# Designing an antibody Fv against a cupin domain-containing protein

The target was a cupin domain-containing protein from Myxococcota.

Target sequence: MQIGHGPPSRRQAMFGGHGEVLVWDLLAGQPAAPFTSVLSCVLEAGGHVGRHVQQRDSEIVVGLTGCGEATVDGRAQPFGPGTVVFLPFRSTLELRNERADAPLRYLIVKATPAASEPKPAPARDDEPPER

Starting heavy and light chains, each numbered sequentially: VH: QVQLQQSDAELVKPGASVKISCKASGYTFTNYNIHWAKQKPEQGLEWIGYIDPEKGSTKYNEKFKGKATLTADKSSSTAYMQLNSLTSEDSAVYFCKRDGIDHWGQGTTLTVSS VL: DIQMTQSPASLSVSVGETVTITCRASENLDDYLAWYQQKQGKSPQLLVYAADKLEDGVPSRFSGSGSGTQYSLKINSLQSEDFGSYYCQHEINNLLTFGGGTRLEIK

Here is the predicted structure of the unmutated complex.
């Protein structure tokens, strides 16, 4: 696999956002279980990938170049080179490129989620009431 | 477990206002938007709008602008919808729903009657 | 705004029959399409998400299909508990849209 080679797919206004995202499918259909995709992406200057649910896979997003903001399950954080974001199955992601003058480049790795676990007792879900 | 508990049924007169509540538990309230939907008897669901409980920002279906006002109280993890200038056309069941795939409130029946 | 047209609006059918309900969208939904069942007096219950993924605990006689702008819910060999209303629903970027609904009645 090699980032930036060949023609990308061009996507406009992803998930109700705005601007262009260039997408390279680095697996290109090759079997790689449990990984379902490895994508190289470029979000244009000022672009926005709208808030959306990870409805099929768990996802890792890795910042390569540029500066932006990733919002994961409602929590915004800076997103840039070396940032690694984990998106469990059914979590939400939103990405913004806050630069007017430079693209935001990142990788996405998607994997089949683990088989469903028995649901936890009410006091032990994803532990929002820690302590 | 995620739960959305709505306030009890309301019977009100035309021209009045009502405020319906949706109390959230089992997750971090400010991390997810709360949507509201209307369902008249024997009819389909209509999206009213949402509120972002962290920022207080809202978005409304144009049909409900001026009719509905959405608010949220972080300290009580409760979202509210106020409906103004009630008419018989506002008689319906109103649902809150967290953003994401699942999680609905149980519904609040509003009857507007002379 | 996304428009979703659900058909048919109602059906009168017998136990044991197979039913297909469709949902057409004004633009590509990227499989962000869910199907809900609603019994009278109850809140909607999730049946299918991601266009074709069955929610845990939902009987296998339910299946979802489709992509792009056209999606379907199929119910094989209807049971008496399947009568009620069905809705398609789409949500991205904090916008939530419902189809008009399909009322499924016993013949």
């Amino acid at each position: 696999m090699q980032i930036g080679h060949g023609p990308p797919s061009r996507r406009q206004a992803m998930f109700g956002g705005h601007g262009e995202v260039l997408v390279w499918d680095l697996l290109a259909g090759q079997p790689a279980a449990p990984f379902t995709s490895v994508l190289s992406c470029v979000l244009e200057a000022g672009g926005h990938v709208g808030r959306h649910v990870q409805q099929r896979d768990s996802e890792i997003v890795v910042g390569l170049t540029g500066c932006g903001e990733a919002t994961v399950d409602g929590r915004a954080q800076p997103f840039g080179p070396g940032t690694v974001v984990f998106l469990p199955f059914r979590s939400t992601l939103e990405l913004r490129n806050e630069r007017a003058d430079a693209p935001l480049r990142y990788l996405i790795v998607k994997a089949t989620p683990a088989a469903s676990e028995p649901k936890p007792a009410p006091a032990r879900d994803d532990e929002p009431p820690e302590r | 477990q995620v739960q959305l508990q709505q306030s009890d049924a309301e019977l009100v007169k035309p021209g009045a206002s009502v405020k319906i509540s949706c109390k959230a538990s089992g997750y971090t309230f400010t991390n997810y938007n709360i949507h509201w939907a209307k369902q008249k008897p024997e009819q389909g669901l209509e999206w009213i709008g949402y509120i972002d409980p962290e920022k207080g920002s809202t978005k409304y279906n144009e049909k409900f602008k001026g009719k509905a006002t959405l608010t949220a109280d972080k300290s009580s993890s409760t979202a509210y919808m106020q409906l103004n200038s009630l008419t018989s056309e506002d008689s319906a069941v109103y649902f809150c729903k967290r953003d994401g795939i699942d999680h609905w409130g149980q519904g609040t029946t509003l009857t507007v009657s002379s | 705004d996304i428009q979703m047209t659900q058909s048919p609006a109602s059906l009168s059918v017998s136990v044991g029959e197979t039913v297909t309900i469709t949902c057409r969208a004004s633009e590509n939904l990227d499989d962000y399409l869910a199907w809900y069942q609603q019994k009278q007096g109850k809140s909607p219950q999730l049946l299918v998400y991601a266009a074709d993924k069955l929610e845990d605990g939902v009987p296998s006689r339910f299946s979802g299909s489709g992509s792009g702008t056209q999606y379907s819910l199929k119910i094989n060999s209807l049971q008496s508990e399947d009568f009620g209303s069905y809705y398609c629903q789409h949500e991205i970027n904090n916008l939530l849209t419902f189809g008009g609904g399909t009322r499924l009645e016993i013949k």

Every structure and binding outcome here came from computation rather than experiment.

## Step 1: heavy N31R + light D31W + light N93T

The predicted outcome of these substitutions was a loss of binding, so the starting design remained the reference, the best design so far. Heavy N31 had hydrogen-bonded to target R51 and D73, light D31 had formed a salt bridge with target R56, and light N93 had hydrogen-bonded to target G16 and R51. The variant could not be placed reliably, leaving the cause unresolved.

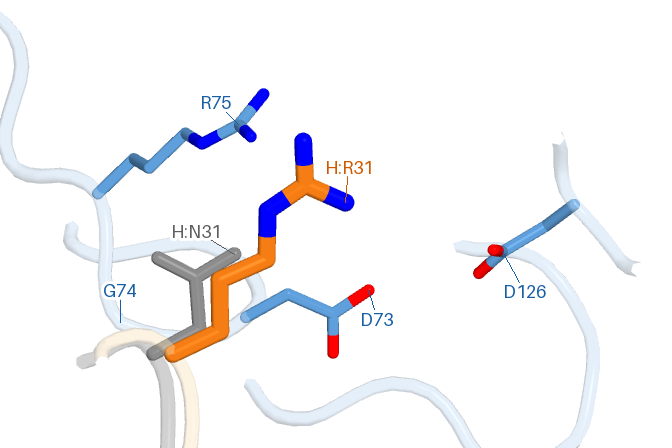
Heavy N31R overlaid on the reference pose, with the old side chain gray, the new one orange, and target D73, G74, R75 and D126 blue. Throughout, dashed lines are the polar contacts of just the one model drawn; the text follows the consensus of the predictions, so the two can differ.

## Step 2: heavy T28S

This substitution kept predicted affinity about the same and was not retained. Heavy T28, in CDR-H1, had no consistent partner, and serine only grazed target R75 in a shifted pose. Neither small hydroxyl side chain appeared to contribute much.

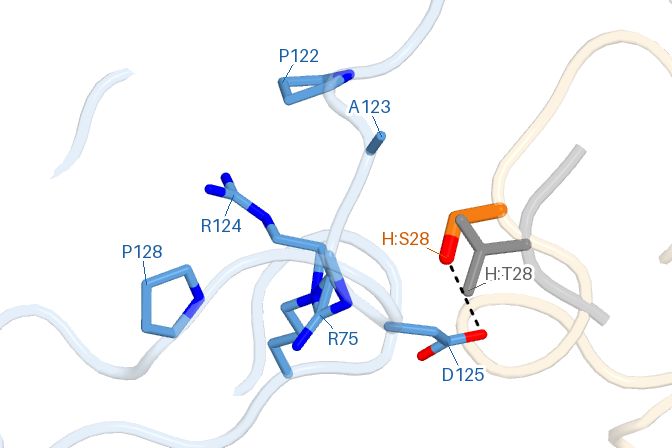
Heavy T28S with target R75, P122, A123, R124, D125 and P128.

## Step 3: heavy N31P

With this substitution, the binder was predicted to bind far more strongly, and it became the reference. Proline kept the backbone hydrogen bond to target R51 and gave up asparagine's bond to the target D73 backbone, resting instead against target D73, G74 and T92. Its ring restricts the backbone and may have settled CDR-H1 into a complementary shape.

The pose shifted too. Heavy T30 gained a hydrogen bond to target R51, and heavy Y32 reached target V53 and the R90 backbone, although heavy D99 lost its salt bridge to target R51.

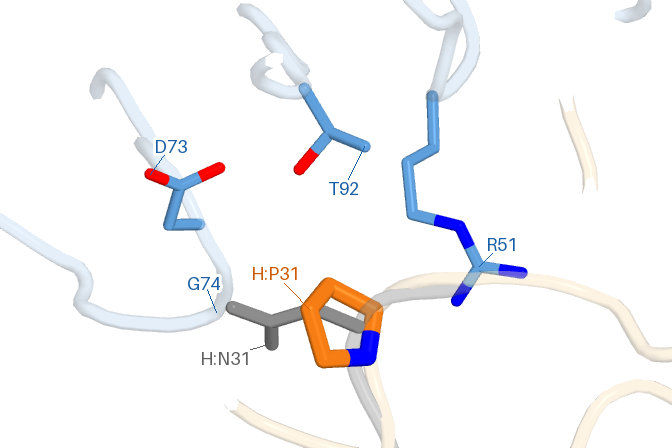
Heavy N31P in the variant's pose, with target R51, D73, G74 and T92.

## Step 4: light D30W + light A50M

Set against the reference, this variant was far inferior in predicted binding and was dropped. Both positions had met target R56, light D30 through a backbone hydrogen bond and light A50 through packing. Larger side chains may have crowded that arginine, but no dependable pose emerged to show it.

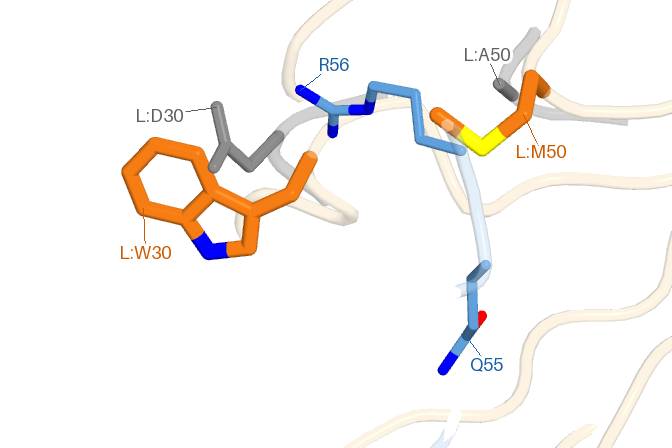
Light D30W + light A50M overlaid on the reference pose, with target Q55 and R56.

## Step 5: heavy P31M + heavy G100K + light E55R

The computed result for target engagement was a large loss, and the reference stood. The substitutions removed the packed proline, put lysine near target V53, and reversed the charge of light E55, a salt-bridge partner of target R90. Repulsion was plausible, though the variant's placement was uncertain and no single cause could be isolated.

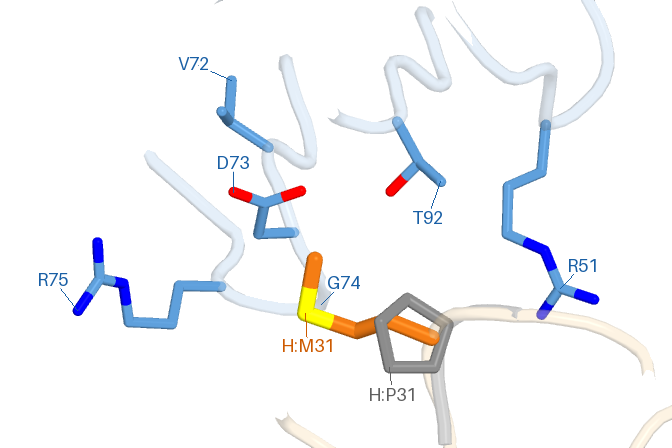
Heavy P31M overlaid on the reference pose, with target R51, V72, D73, G74, R75 and T92.

## Step 6: heavy P31N + heavy N33D + light K53Y

This combination sharply lowered predicted affinity and was discarded. In a shifted pose, the restored heavy N31 only brushed target D73 and G74, and heavy D33 lacked asparagine's hydrogen bond to target R51. Light Y53 gained packing against target R56, but light D56 lost its hydrogen bonds to target S116. The result was consistent with proline's benefit in step 3.

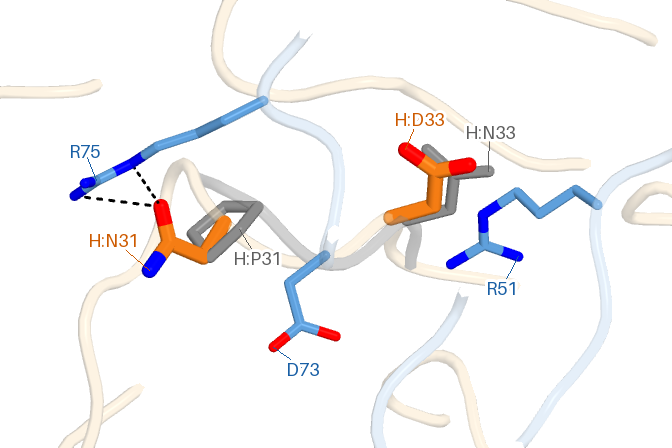
Heavy P31N + heavy N33D in the variant's pose, with target R51, D73 and R75.

## Step 7: heavy T28P + heavy Y32D + heavy D99Y

So edited, the binder was expected to bind far less strongly, and the reference was kept. Heavy Y32 had lain against target V53 and T92 while hydrogen-bonding to target D73 and the R90 backbone. Aspartate probably could not fill that role and might have repelled target D73. Heavy D99 had also contacted target V53, whereas heavy T28 was peripheral. No reliable pose was available to check these ideas.

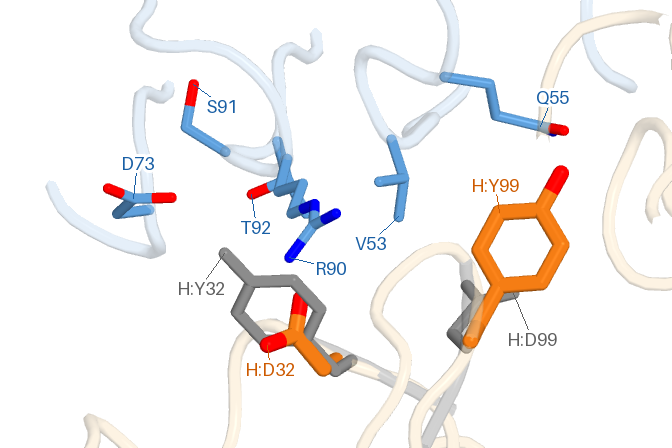
Heavy Y32D + heavy D99Y overlaid on the reference pose, with target V53, Q55, D73, R90, S91 and T92.

## Step 8: heavy R98T

Compared with the reference, this variant was about equal in modelled binding and was not adopted. Heavy R98 had only skimmed target R90, and threonine found no lasting partner. Changes elsewhere apparently balanced out as the pose shifted: heavy K55 gained a salt bridge to target E94, for example, while heavy Y32 lost its bond to target D73.

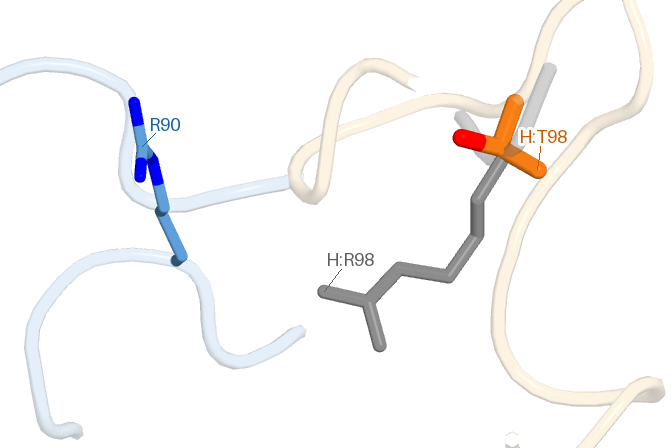
Heavy R98T with target R90.

## Step 9: heavy T28H + light Y49W + light K53E

The predicted effect on engagement was a loss, leaving the reference in place. Light Y49, a framework residue, had rested on target F89. The variant adopted a different pose, with light W49 against target F15 and R56, light E53 paired with target R11, and heavy H28 against target A114. These new contacts apparently did not make up for the old arrangement.

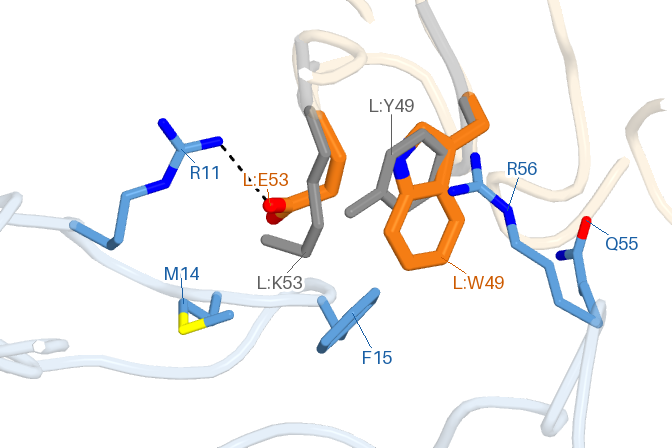
Light Y49W + light K53E in the variant's pose, with target R11, M14, F15, Q55 and R56.

## Step 10: heavy N33Y + heavy E54R + heavy D99E

Together these substitutions raised predicted affinity, and all were carried forward. Heavy Y33 replaced a hydrogen bond to target R51 with packing. Heavy E99, one methylene longer than aspartate, formed a salt bridge to that arginine while staying against target V53. In CDR-H2, charge reversal let heavy R54 pair with target E94. Target R51 lost its bonds to heavy T30 and D52, so the gain seemed to reflect a favorable exchange of partners.

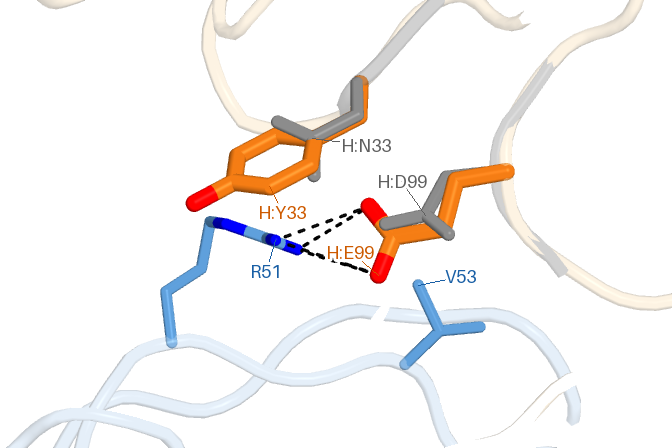
Heavy D99E + heavy N33Y in the variant's pose, with target R51 and V53.

## Step 11: heavy Y32V + heavy R54S + heavy E99D

With these changes, the binder was predicted to hold the target far more weakly, and none was kept. Heavy V32 and S54 made no stable contacts, forfeiting the tyrosine's network and the salt bridge to target E94. Heavy D99 still paired with target R51, but heavy P31 and Y33 lost hold of that arginine as the pose shifted.

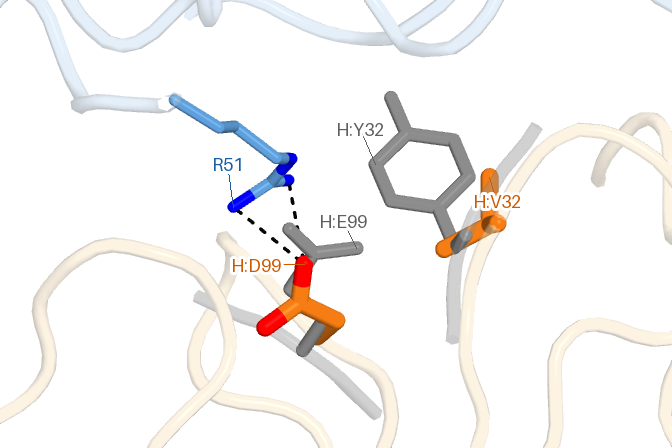
Heavy Y32V + heavy E99D in the variant's pose, with target R51.

## Step 12: heavy I101Y + light D52E

Set against the reference, this variant was superior in predicted binding and replaced it. In CDR-H3, heavy I101 had contacted target Q55, F89 and R90. Tyrosine packed against target Q55 alone, while neighboring heavy D102 gained packing and a salt bridge with target R90. Light position 52 had no consistent contact before or after, so tyrosine was the likelier contributor, although it was not tested alone.

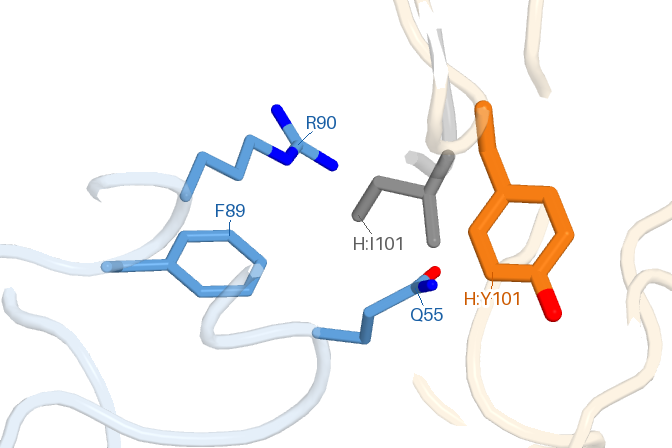
Heavy I101Y with target Q55, F89 and R90.

## Step 13: heavy R54E

The modelled outcome of this reversion was a loss of binding, so arginine stayed. Glutamate gave up the salt bridge to target E94 and only grazed target R51, which switched partners from heavy E99 to heavy D52. This isolated one substitution from step 10 and supported a preference for positive charge opposite target E94.

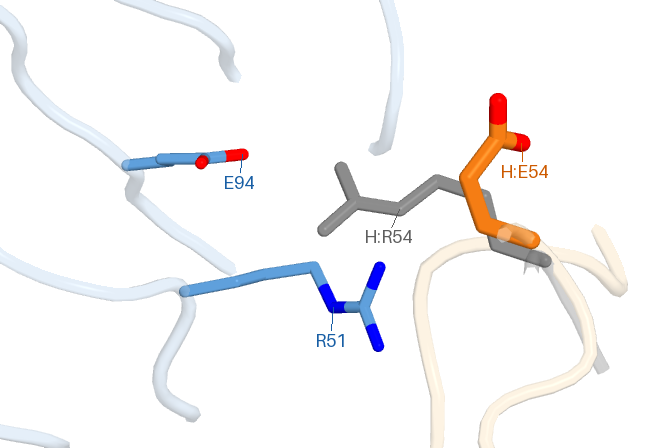
Heavy R54E with target R51 and E94.

## Step 14: heavy E99V + heavy Y101F

This pair lowered computed affinity and was set aside. Valine preserved packing against target V53 but could not form a salt bridge with target R51, which now paired with heavy D52 and lay near the like-charged heavy R54. Phenylalanine still met target Q55. Losing the acid seemed the simpler explanation, though a role for the tyrosine hydroxyl was not excluded.

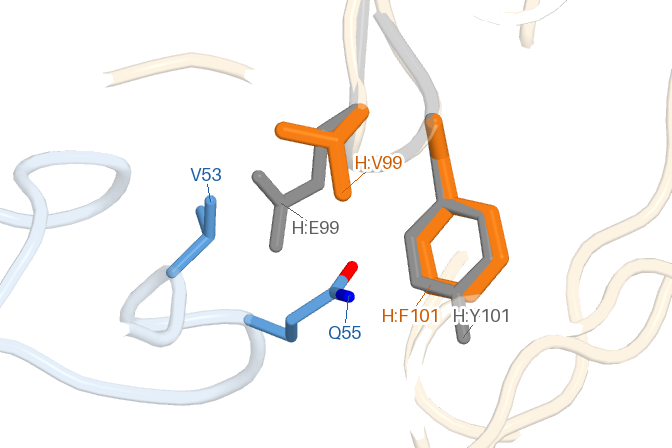
Heavy E99V + heavy Y101F in the variant's pose, with target V53 and Q55.

## Step 15: heavy G100P + light Y32Q + light E55G

Edited this way, the binder was expected to bind much less strongly, and the reference held. Light G55 lost the salt bridge to target R90, and light Q32 contacted target Q55 where tyrosine had met target R56. Heavy P100 added packing against target V53 and R90, but the pose shifted and heavy P31 and Y32 lost contacts. Replacing a flexible glycine with proline may also have strained CDR-H3.

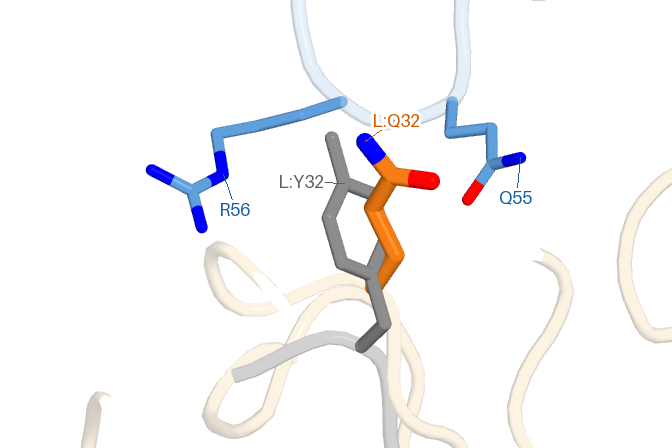
Light Y32Q with target Q55 and R56.

## Step 16: heavy Y32I + light Y49V

Beside the reference, this variant was far inferior in predicted binding and was rejected. In a different pose, heavy I32 scarcely reached target R51 and light V49 only brushed target Q55. The branched side chains apparently could not replace the tyrosines' broad packing or the hydrogen bonds of heavy Y32.

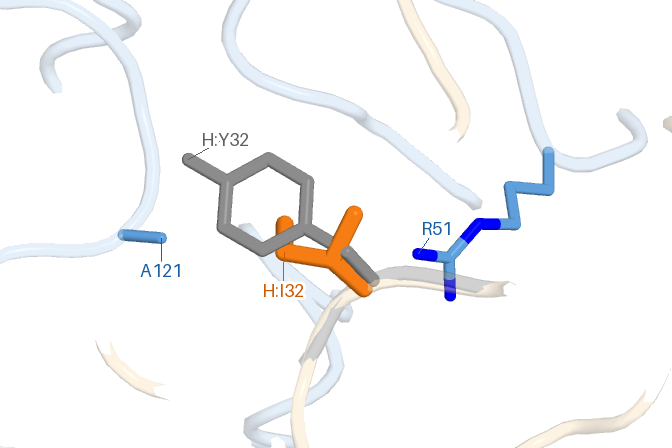
Heavy Y32I in the variant's pose, with target R51 and A121.

## The final design and what the target wanted

The best design came from step 12 and carried heavy N31P + N33Y + E54R + D99E + I101Y with light D52E. It was predicted to bind far better than the start, and its interface was modelled with confidence.

Final sequences: VH: QVQLQQSDAELVKPGASVKISCKASGYTFTPYYIHWAKQKPEQGLEWIGYIDPRKGSTKYNEKFKGKATLTADKSSSTAYMQLNSLTSEDSAVYFCKREGYDHWGQGTTLTVSS VL: DIQMTQSPASLSVSVGETVTITCRASENLDDYLAWYQQKQGKSPQLLVYAAEKLEDGVPSRFSGSGSGTQYSLKINSLQSEDFGSYYCQHEINNLLTFGGGTRLEIK

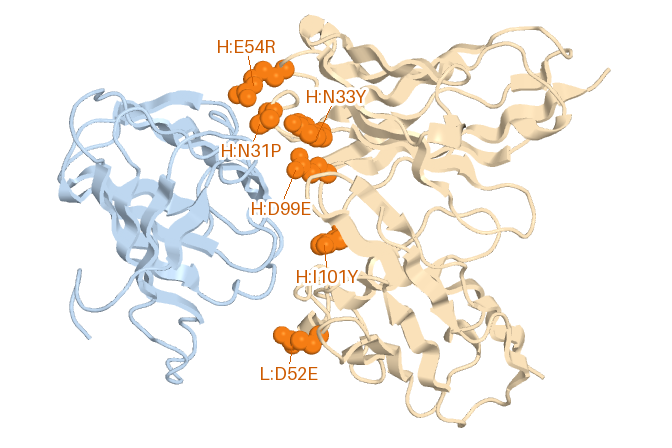
The final complex, with the target pale blue, the binder pale orange, and side chains that differ from the start as orange spheres.

The predictions favored proline at heavy 31 against target D73, G74 and T92, and arginine at heavy 54 opposite target E94. Single substitutions supported both choices.

Other preferences rested on contacts and combined substitutions. Tyrosine suited heavy 32, where it both packed and hydrogen-bonded, as well as heavy 33 against target R51, heavy 101 against target Q55, and light 49 against target F89. Acids suited two target arginines: heavy E99 for R51, and heavy D102 with light E55 for R90. Light D30, Y32 and the small A50 met target R56, while light D56 held target S116.

The predictions disfavored combinations that removed the ring at heavy 32, stripped the acid from heavy 99 or light 55, or added bulk at light 30 and 50. New contacts were no guarantee of better predicted binding when they came at the expense of this arrangement.